Interviewer: The starting design is a nanobody against a bacterial thioredoxin-like fold domain-containing protein.

Target: MALFGKKKEEVKTEPTCACNGSTEVFEAEGCCGSAENTVTSIKVLGAGCKSCHEQYENAKKAVADLGLPVEVEYITDMEKVTAYGVMSMPALVVNEKVVSMGKVLKSAEVIKLFGKLGF

Starting design: QVQLVESGGGLVQAGGSLRLSCAASESLSSLFAMGWFRQAPGPEREFVATIDLGGGPPYYRNSVKGRFTISRDNAKNTVYLQMNNMKPEDTAVYYCAAQRPGDEDEYIPDLYWGQGTQVTVSS

Structure prediction before any mutation:
Amino acid sequence: MALFGKKKEEVKTEPTCACNGSTEVFEAEGCCGSAENTVTSIKVLGAGCKSCHEQYENAKKAVADLGLPVEVEYITDMEKVTAYGVMSMPALVVNEKVVSMGKVLKSAEVIKLFGKLGF
Amino acid sequence: QVQLVESGGGLVQAGGSLRLSCAASESLSSLFAMGWFRQAPGPEREFVATIDLGGGPPYYRNSVKGRFTISRDNAKNTVYLQMNNMKPEDTAVYYCAAQRPGDEDEYIPDLYWGQGTQVTVSS
């Protein structure tokens, strides 16, 4: 059950959701959920290029450094890649949302991006 | 803000060809990518083709490979979609899209859409 986000919970960084300065009214979900925002899936989208493989390795390192209990998927099937609407590769998908594309992020930059997203 | 102007849509008979154009309001060198999506009644907006404006290869939806070609003209800030051997299932509103570095967060690019152009393939 997703608790509507009128409660405050342990979201430490200001997420990009509507919580900070929000005037938004929600039926089912408030800002960022009640318990926590956790990473449940991580995918690297790419066509198999050197940059795409580098992003995959960097994402795996970031996950390991954070101790996250998820495995990074490397998606090279172009039908699956394009289903996300990605036009620049490599791309990074977290919890089924595209959060980066067109750049190779080092593991430290991936970690910073997760912090910006509230994870 | 990037503005995108599509042209070249219209009515074509099955087996025919059309070329769509998408002119961008800024240099293509300032963008990450441009591409074409389409939306027919019922299905969601689906990917058709993209071109990596940083020099990477183009990518195509499997159902259009070998029939459609995406290309660019840097001098005109324009991306083209050459559509050959068209089929009735290609009938849709075709949208041009562009991605550029985001103003606030360069890792999360801004996405821009054109207004769409109708393509109709009659049997």

How does it sit?

Designer: It has no reliable pose, so its contacts are unknown. All structures here are computed, and each mutation's effect is inferred from those predictions rather than measured. Numbering runs sequentially along each chain, not by an antibody scheme. Every mutation is made in the best nanobody so far, the template.

Interviewer: What does Pro109 to Val do in CDR3?

Designer: Proline's contacts are unknown. Predicted binding is about the same, so the template stays. The pose remains unsettled and offers no explanation.

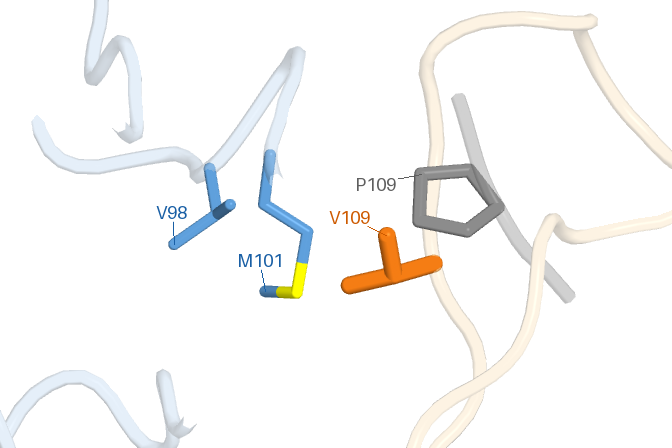
Pro109 to Val, with the old side chain gray, the new one orange, and target Val98 and Met101 blue. The close-ups each come from a single predicted structure, whose polar contacts are dashed; some don't hold up in repeat predictions, and the text doesn't count them.

Interviewer: And Gly35 to Asp, in CDR1?

Designer: This glycine has no known partners. The mutation is expected to hurt. No dependable pose emerges, but a charged group may fit poorly where there was no side chain.

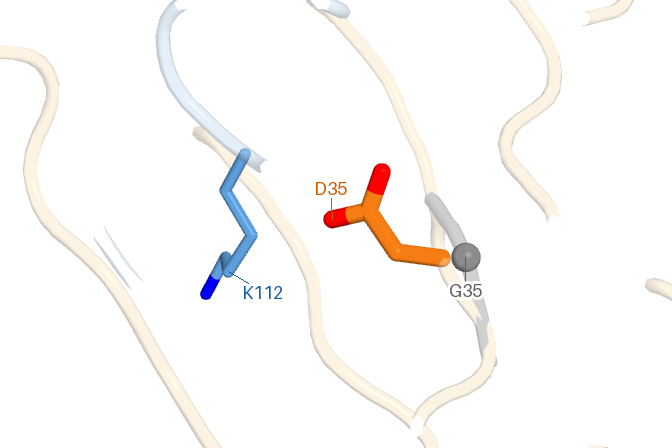
Gly35 to Asp with target Lys112, the old binder overlaid on the new pose.

Interviewer: What about Gln99 to Trp, in CDR3?

Designer: Glutamine's contacts cannot be assigned. The design is a poorer predicted binder, and its placement stays uncertain. The large ring may be hard to accommodate.

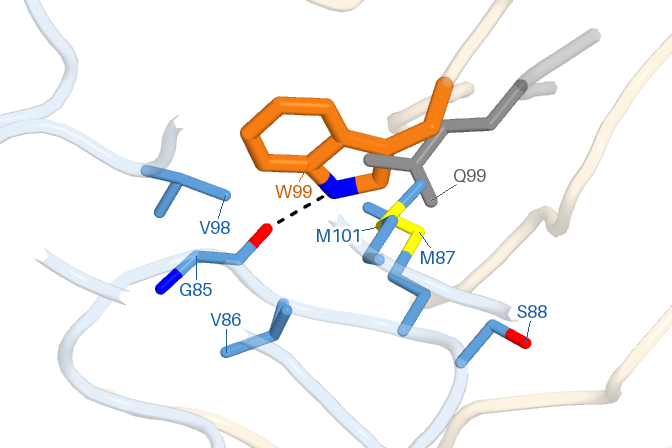
Gln99 to Trp, with target residues including Met87, Ser88 and Met101.

Interviewer: How does Gly35 to Ser fare?

Designer: Again the glycine's partners are unknown. Serine is predicted to be harmless but brings no gain, and is not kept. The pose is still unresolved, though a small neutral residue seems better tolerated than aspartate.

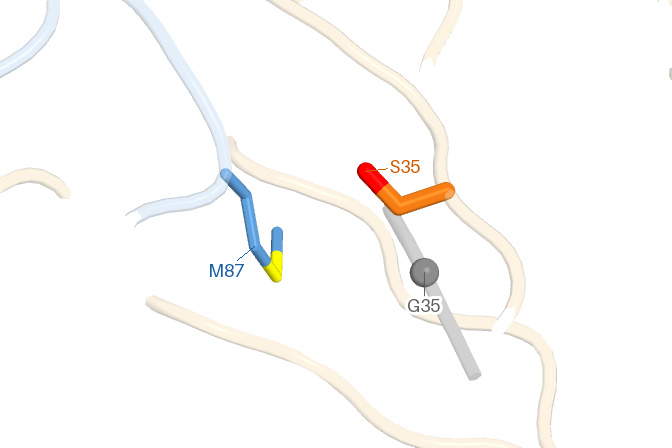
Gly35 to Ser, with target Met87.

Interviewer: What if CDR3 takes Ala97 to Gly and Gln99 to Val together?

Designer: Neither original residue has established contacts. Expected binding hardly changes, and the template stands. There is no trustworthy pose, and the mutations could be individually neutral or could offset each other.

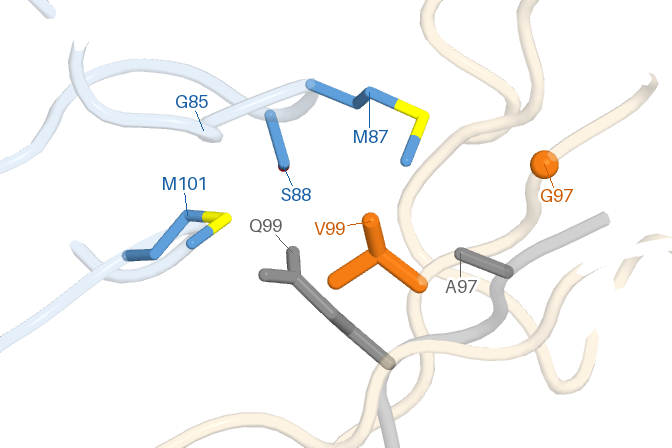
Ala97 to Gly and Gln99 to Val, with target Gly85, Met87, Ser88 and Met101.

Interviewer: And Gly35 to Glu?

Designer: Starting from the same unplaced glycine, this is predicted to weaken binding. Contacts remain unclear, but the two acids together suggest that this position dislikes charge, bulk or both.

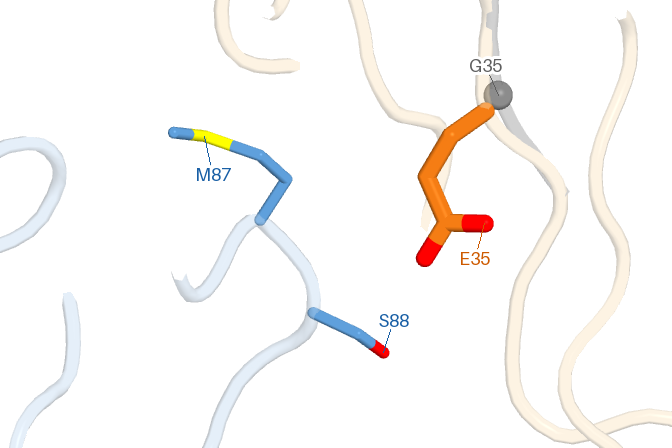
Gly35 to Glu with target Met87 and Ser88, the old binder overlaid on the new pose.

Interviewer: What happens with Pro109 to Ser?

Designer: Proline has no assignable contacts. The mutation is predicted to strengthen binding, and this design becomes the template. There is now a credible pose, with Ser109 just grazing target Met101. Since valine made no difference, removing proline seems insufficient; a small polar residue may let CDR3 settle.

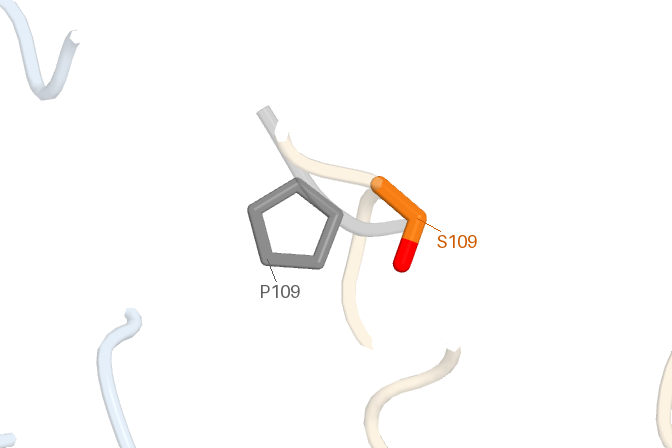
Pro109 to Ser, the old binder overlaid on the new pose, with no target residue close enough to draw.

Interviewer: How about Thr50 to Ser, in CDR2?

Designer: Thr50 rests against target Met87. The mutation is predicted to diminish binding. Serine still reaches that methionine, but the pose shifts. Binder Asn62 gains a hydrogen bond and packing with target Glu79, while binder Arg61 loses its salt bridge there. Binder Phe32 and Phe47 also leave target Ser88 and Met78, respectively. Threonine's methyl group may help hold the nanobody's orientation.

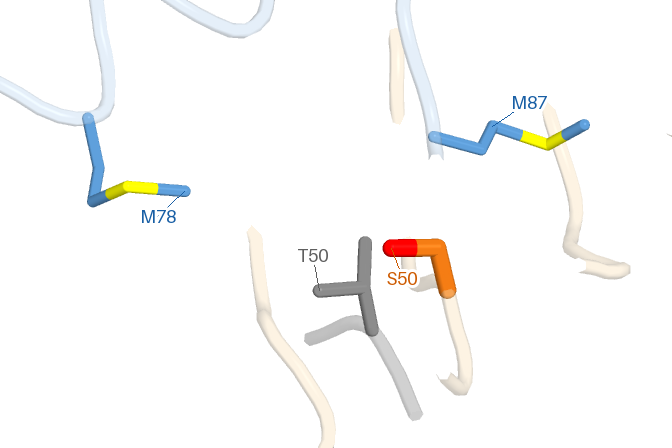
Thr50 to Ser, with target Met78 and Met87.

Interviewer: What does Gln99 to Phe do?

Designer: In this template, Gln99 hydrogen-bonds to the backbone of target Gly85, Met87 and Ser88, and lies against Val86 and Met87. Phenylalanine is expected to hurt badly. The design no longer has a reliable pose, probably because a bulky ring cannot replace the amide's bonds to that loop.

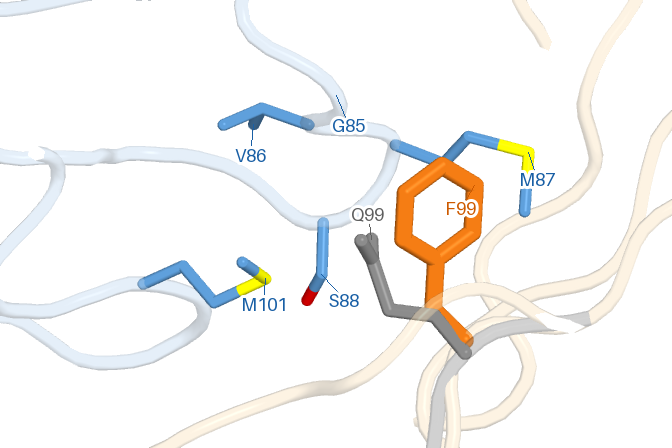
Gln99 to Phe overlaid on the earlier pose, with target Gly85 through Ser88 and Met101.

Interviewer: And Phe32 to Ser in CDR1, together with Asp105 to Leu in CDR3?

Designer: Phe32 leans on target Ser88 and Met101, while Asp105 has no consistent partner. The pair is predicted to boost binding, and both enter the template. The pose shifts, Ser32 hydrogen-bonds to target Ser88, and Leu105 brushes target Val99 and Leu113. A hydroxyl may suit the target's serine, and leucine its nonpolar patch, but neither mutation can be credited alone.

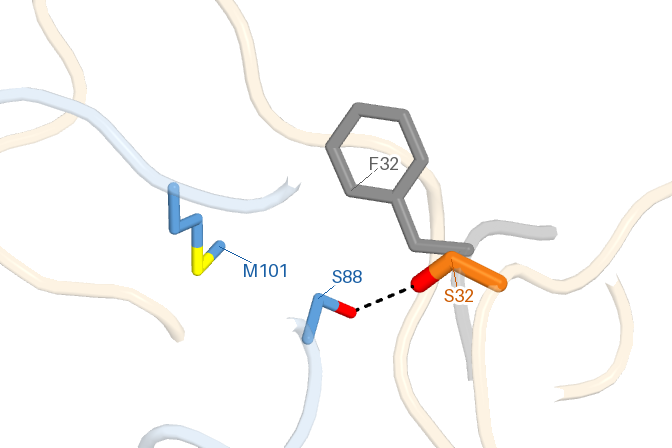
Phe32 to Ser, with target Ser88 and Met101.

Interviewer: What about Pro58 to Thr, in CDR2?

Designer: Pro58 makes no lasting contact with the target. This design is a better predicted binder and becomes the template. Threonine makes none either, yet binder Tyr107 in CDR3 gains packing against target Ser100 and Leu113, plus a backbone-to-backbone hydrogen bond with target Met101. The effect appears indirect, and the contacts do not show how it travels.

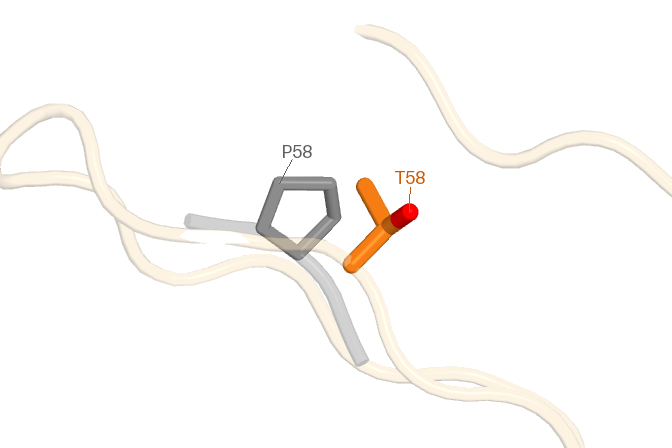
Pro58 to Thr, with no target residue close enough to draw.

Interviewer: How does Ser109 to Leu compare?

Designer: Ser109 only skims target Met101. Leucine is predicted to be harmful, so serine stays. Leucine nestles against target Val98 and Met101, but binder Gln99 loses its packing with target Ser88, and binder Tyr107 loses its contact with target Ser100 and its backbone bond to Met101. The added bulk may displace more valuable interactions.

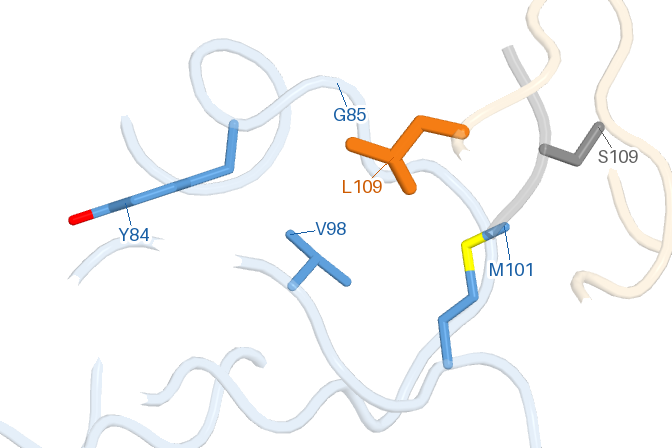
Ser109 to Leu with target Tyr84, Gly85, Val98 and Met101, the old binder overlaid on the new pose.

Interviewer: And its CDR3 neighbour, Asp110 to Pro?

Designer: Asp110 has no stable partner on the target. The mutation is expected to help and is carried forward. Proline has none either, so contacts do not explain the gain. It may stiffen the loop in a useful shape, or losing the charge may matter.

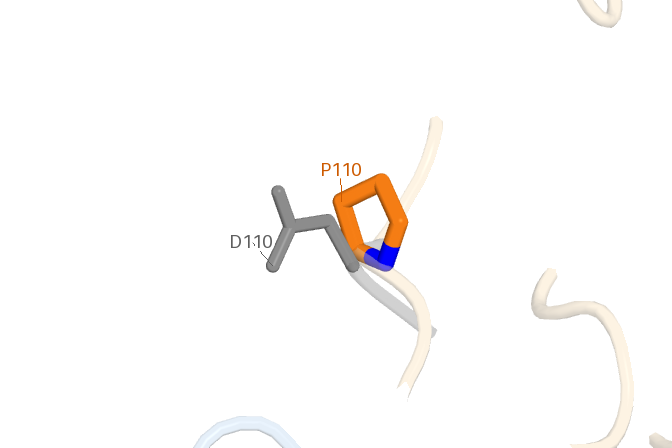
Asp110 to Pro, with no target residue near enough to show.

Interviewer: What comes of Glu106 to Leu, also in CDR3?

Designer: Glu106 does not steadily engage the target. Predicted binding is essentially unchanged, and the template keeps glutamate. Leucine lightly meets target Val99, and binder Tyr59 gains a hydrogen bond to the backbone of target Ala47, apparently without net benefit.

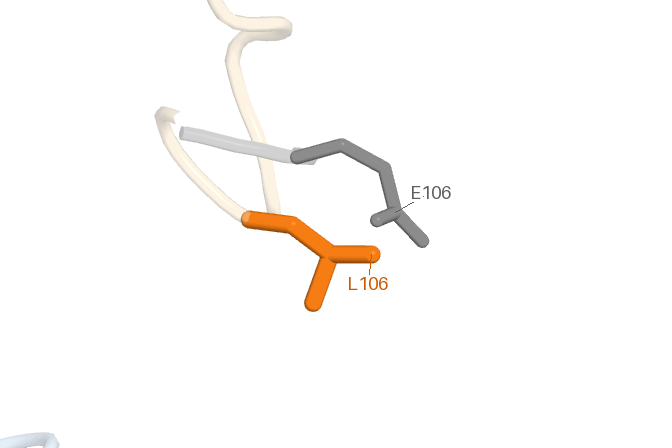
Glu106 to Leu, with no target residue close enough to draw.

Interviewer: What about Gly35 to Pro?

Designer: Gly35 now makes glancing contact with target Met87. Proline is predicted to weaken binding sharply. It presses against that methionine, as binder Phe47 now does, but binder Thr50 and Ala97 lose their hold on it, and binder Phe37 leaves target Thr82. Proline probably crowds the methionine's pocket or distorts the backbone. Limited room would also fit the earlier tolerance of serine but not the acids.

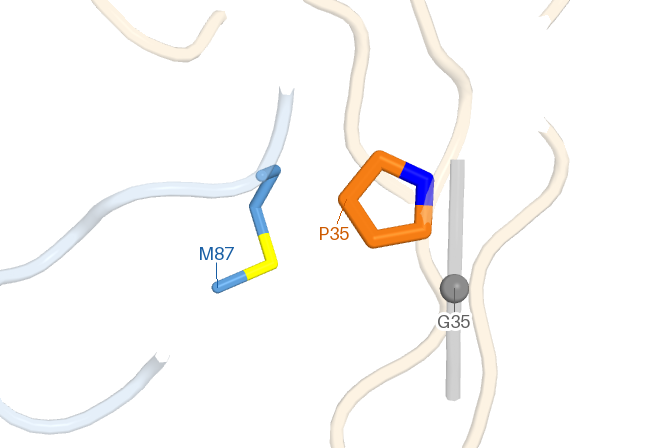
Gly35 to Pro, with target Met87.

Interviewer: And Tyr59 to Glu, in CDR2?

Designer: Tyr59 lies against target Ala47, Met78 and Met89. The mutation is predicted to be harmless, with no advantage, so tyrosine stays. Glutamate keeps the contacts with target Ala47 and Met78, suggesting that the ring and its reach to Met89 are dispensable.

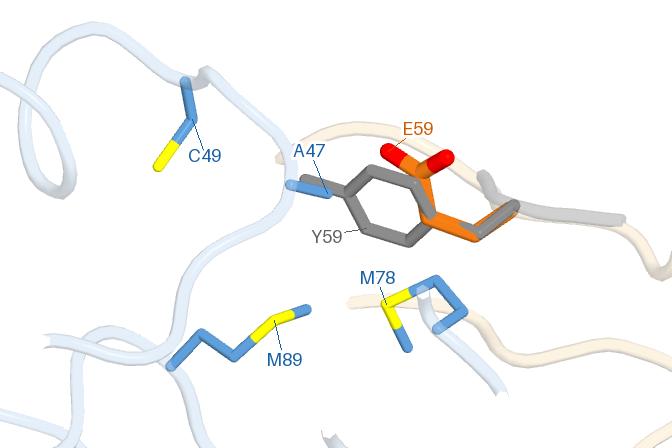
Tyr59 to Glu, with target Ala47, Cys49, Met78 and Met89.

Interviewer: What does Gln99 to Arg do?

Designer: Gln99 hydrogen-bonds to the backbone of target Gly85, Met87 and Ser88 and to Ser88's side chain, while resting against Ser88 and Met101. The design is a far poorer predicted binder. Arginine retains only the packing with target Met101, and the pose shifts. Binder Ser32 and Arg100 lose their hydrogen bonds to target Ser88, and binder Gly102 loses its backbone bond to target Met101. Arginine can donate hydrogen bonds, but is probably too long for this network.

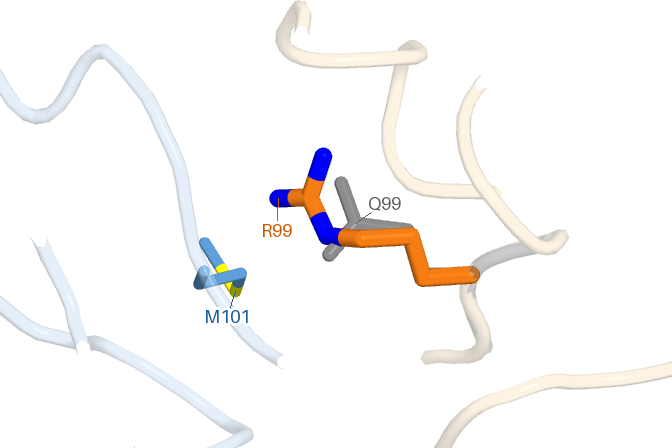
Gln99 to Arg with target Met101, the old binder overlaid on the new pose.

Interviewer: Which design is best overall?

Designer: The one carrying Phe32 to Ser, Pro58 to Thr, Asp105 to Leu, Pro109 to Ser and Asp110 to Pro. It is a far better predicted binder than the start, with moderate confidence in its modelled interface.

Final design: QVQLVESGGGLVQAGGSLRLSCAASESLSSLSAMGWFRQAPGPEREFVATIDLGGGPTYYRNSVKGRFTISRDNAKNTVYLQMNNMKPEDTAVYYCAAQRPGDELEYISPLYWGQGTQVTVSS

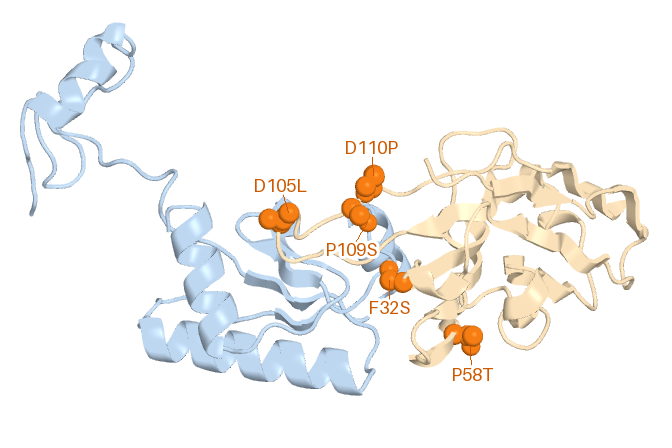
The final complex, with the target pale blue, the binder pale orange and the mutated side chains as orange spheres.

Interviewer: So what does this target want from a binder?

Designer: The predictions favor hydrogen bonds to the target loop from Gly85 to Ser88, supplied by binder Gln99, Ser32 and the backbone of Arg100. They also favor a largely nonpolar pocket for target Met87, lined by binder Ala33, Phe37, Thr50, Ala97 and Leu111, with Gly35 leaving room.

Along the target strand from Val98 to Met101, binder Tyr107 and Ile108 provide aromatic and aliphatic packing, while the backbones of Gly102 and Tyr107 bond to target Met101. At the target helix, binder Phe47 covers Met78 and Thr82, and binder Arg61 supplies a positive partner for Glu79.

Around that core, the predictions favor serine at binder position 109, threonine at 58, proline at 110, and Ser32 paired with Leu105. Positions 59 and 106 appear more forgiving. The predictions argue against aromatic residues or arginine at 99, acids or proline at 35, trimming Thr50 to serine, and leucine at 109, where added packing comes with the loss of neighbouring contacts.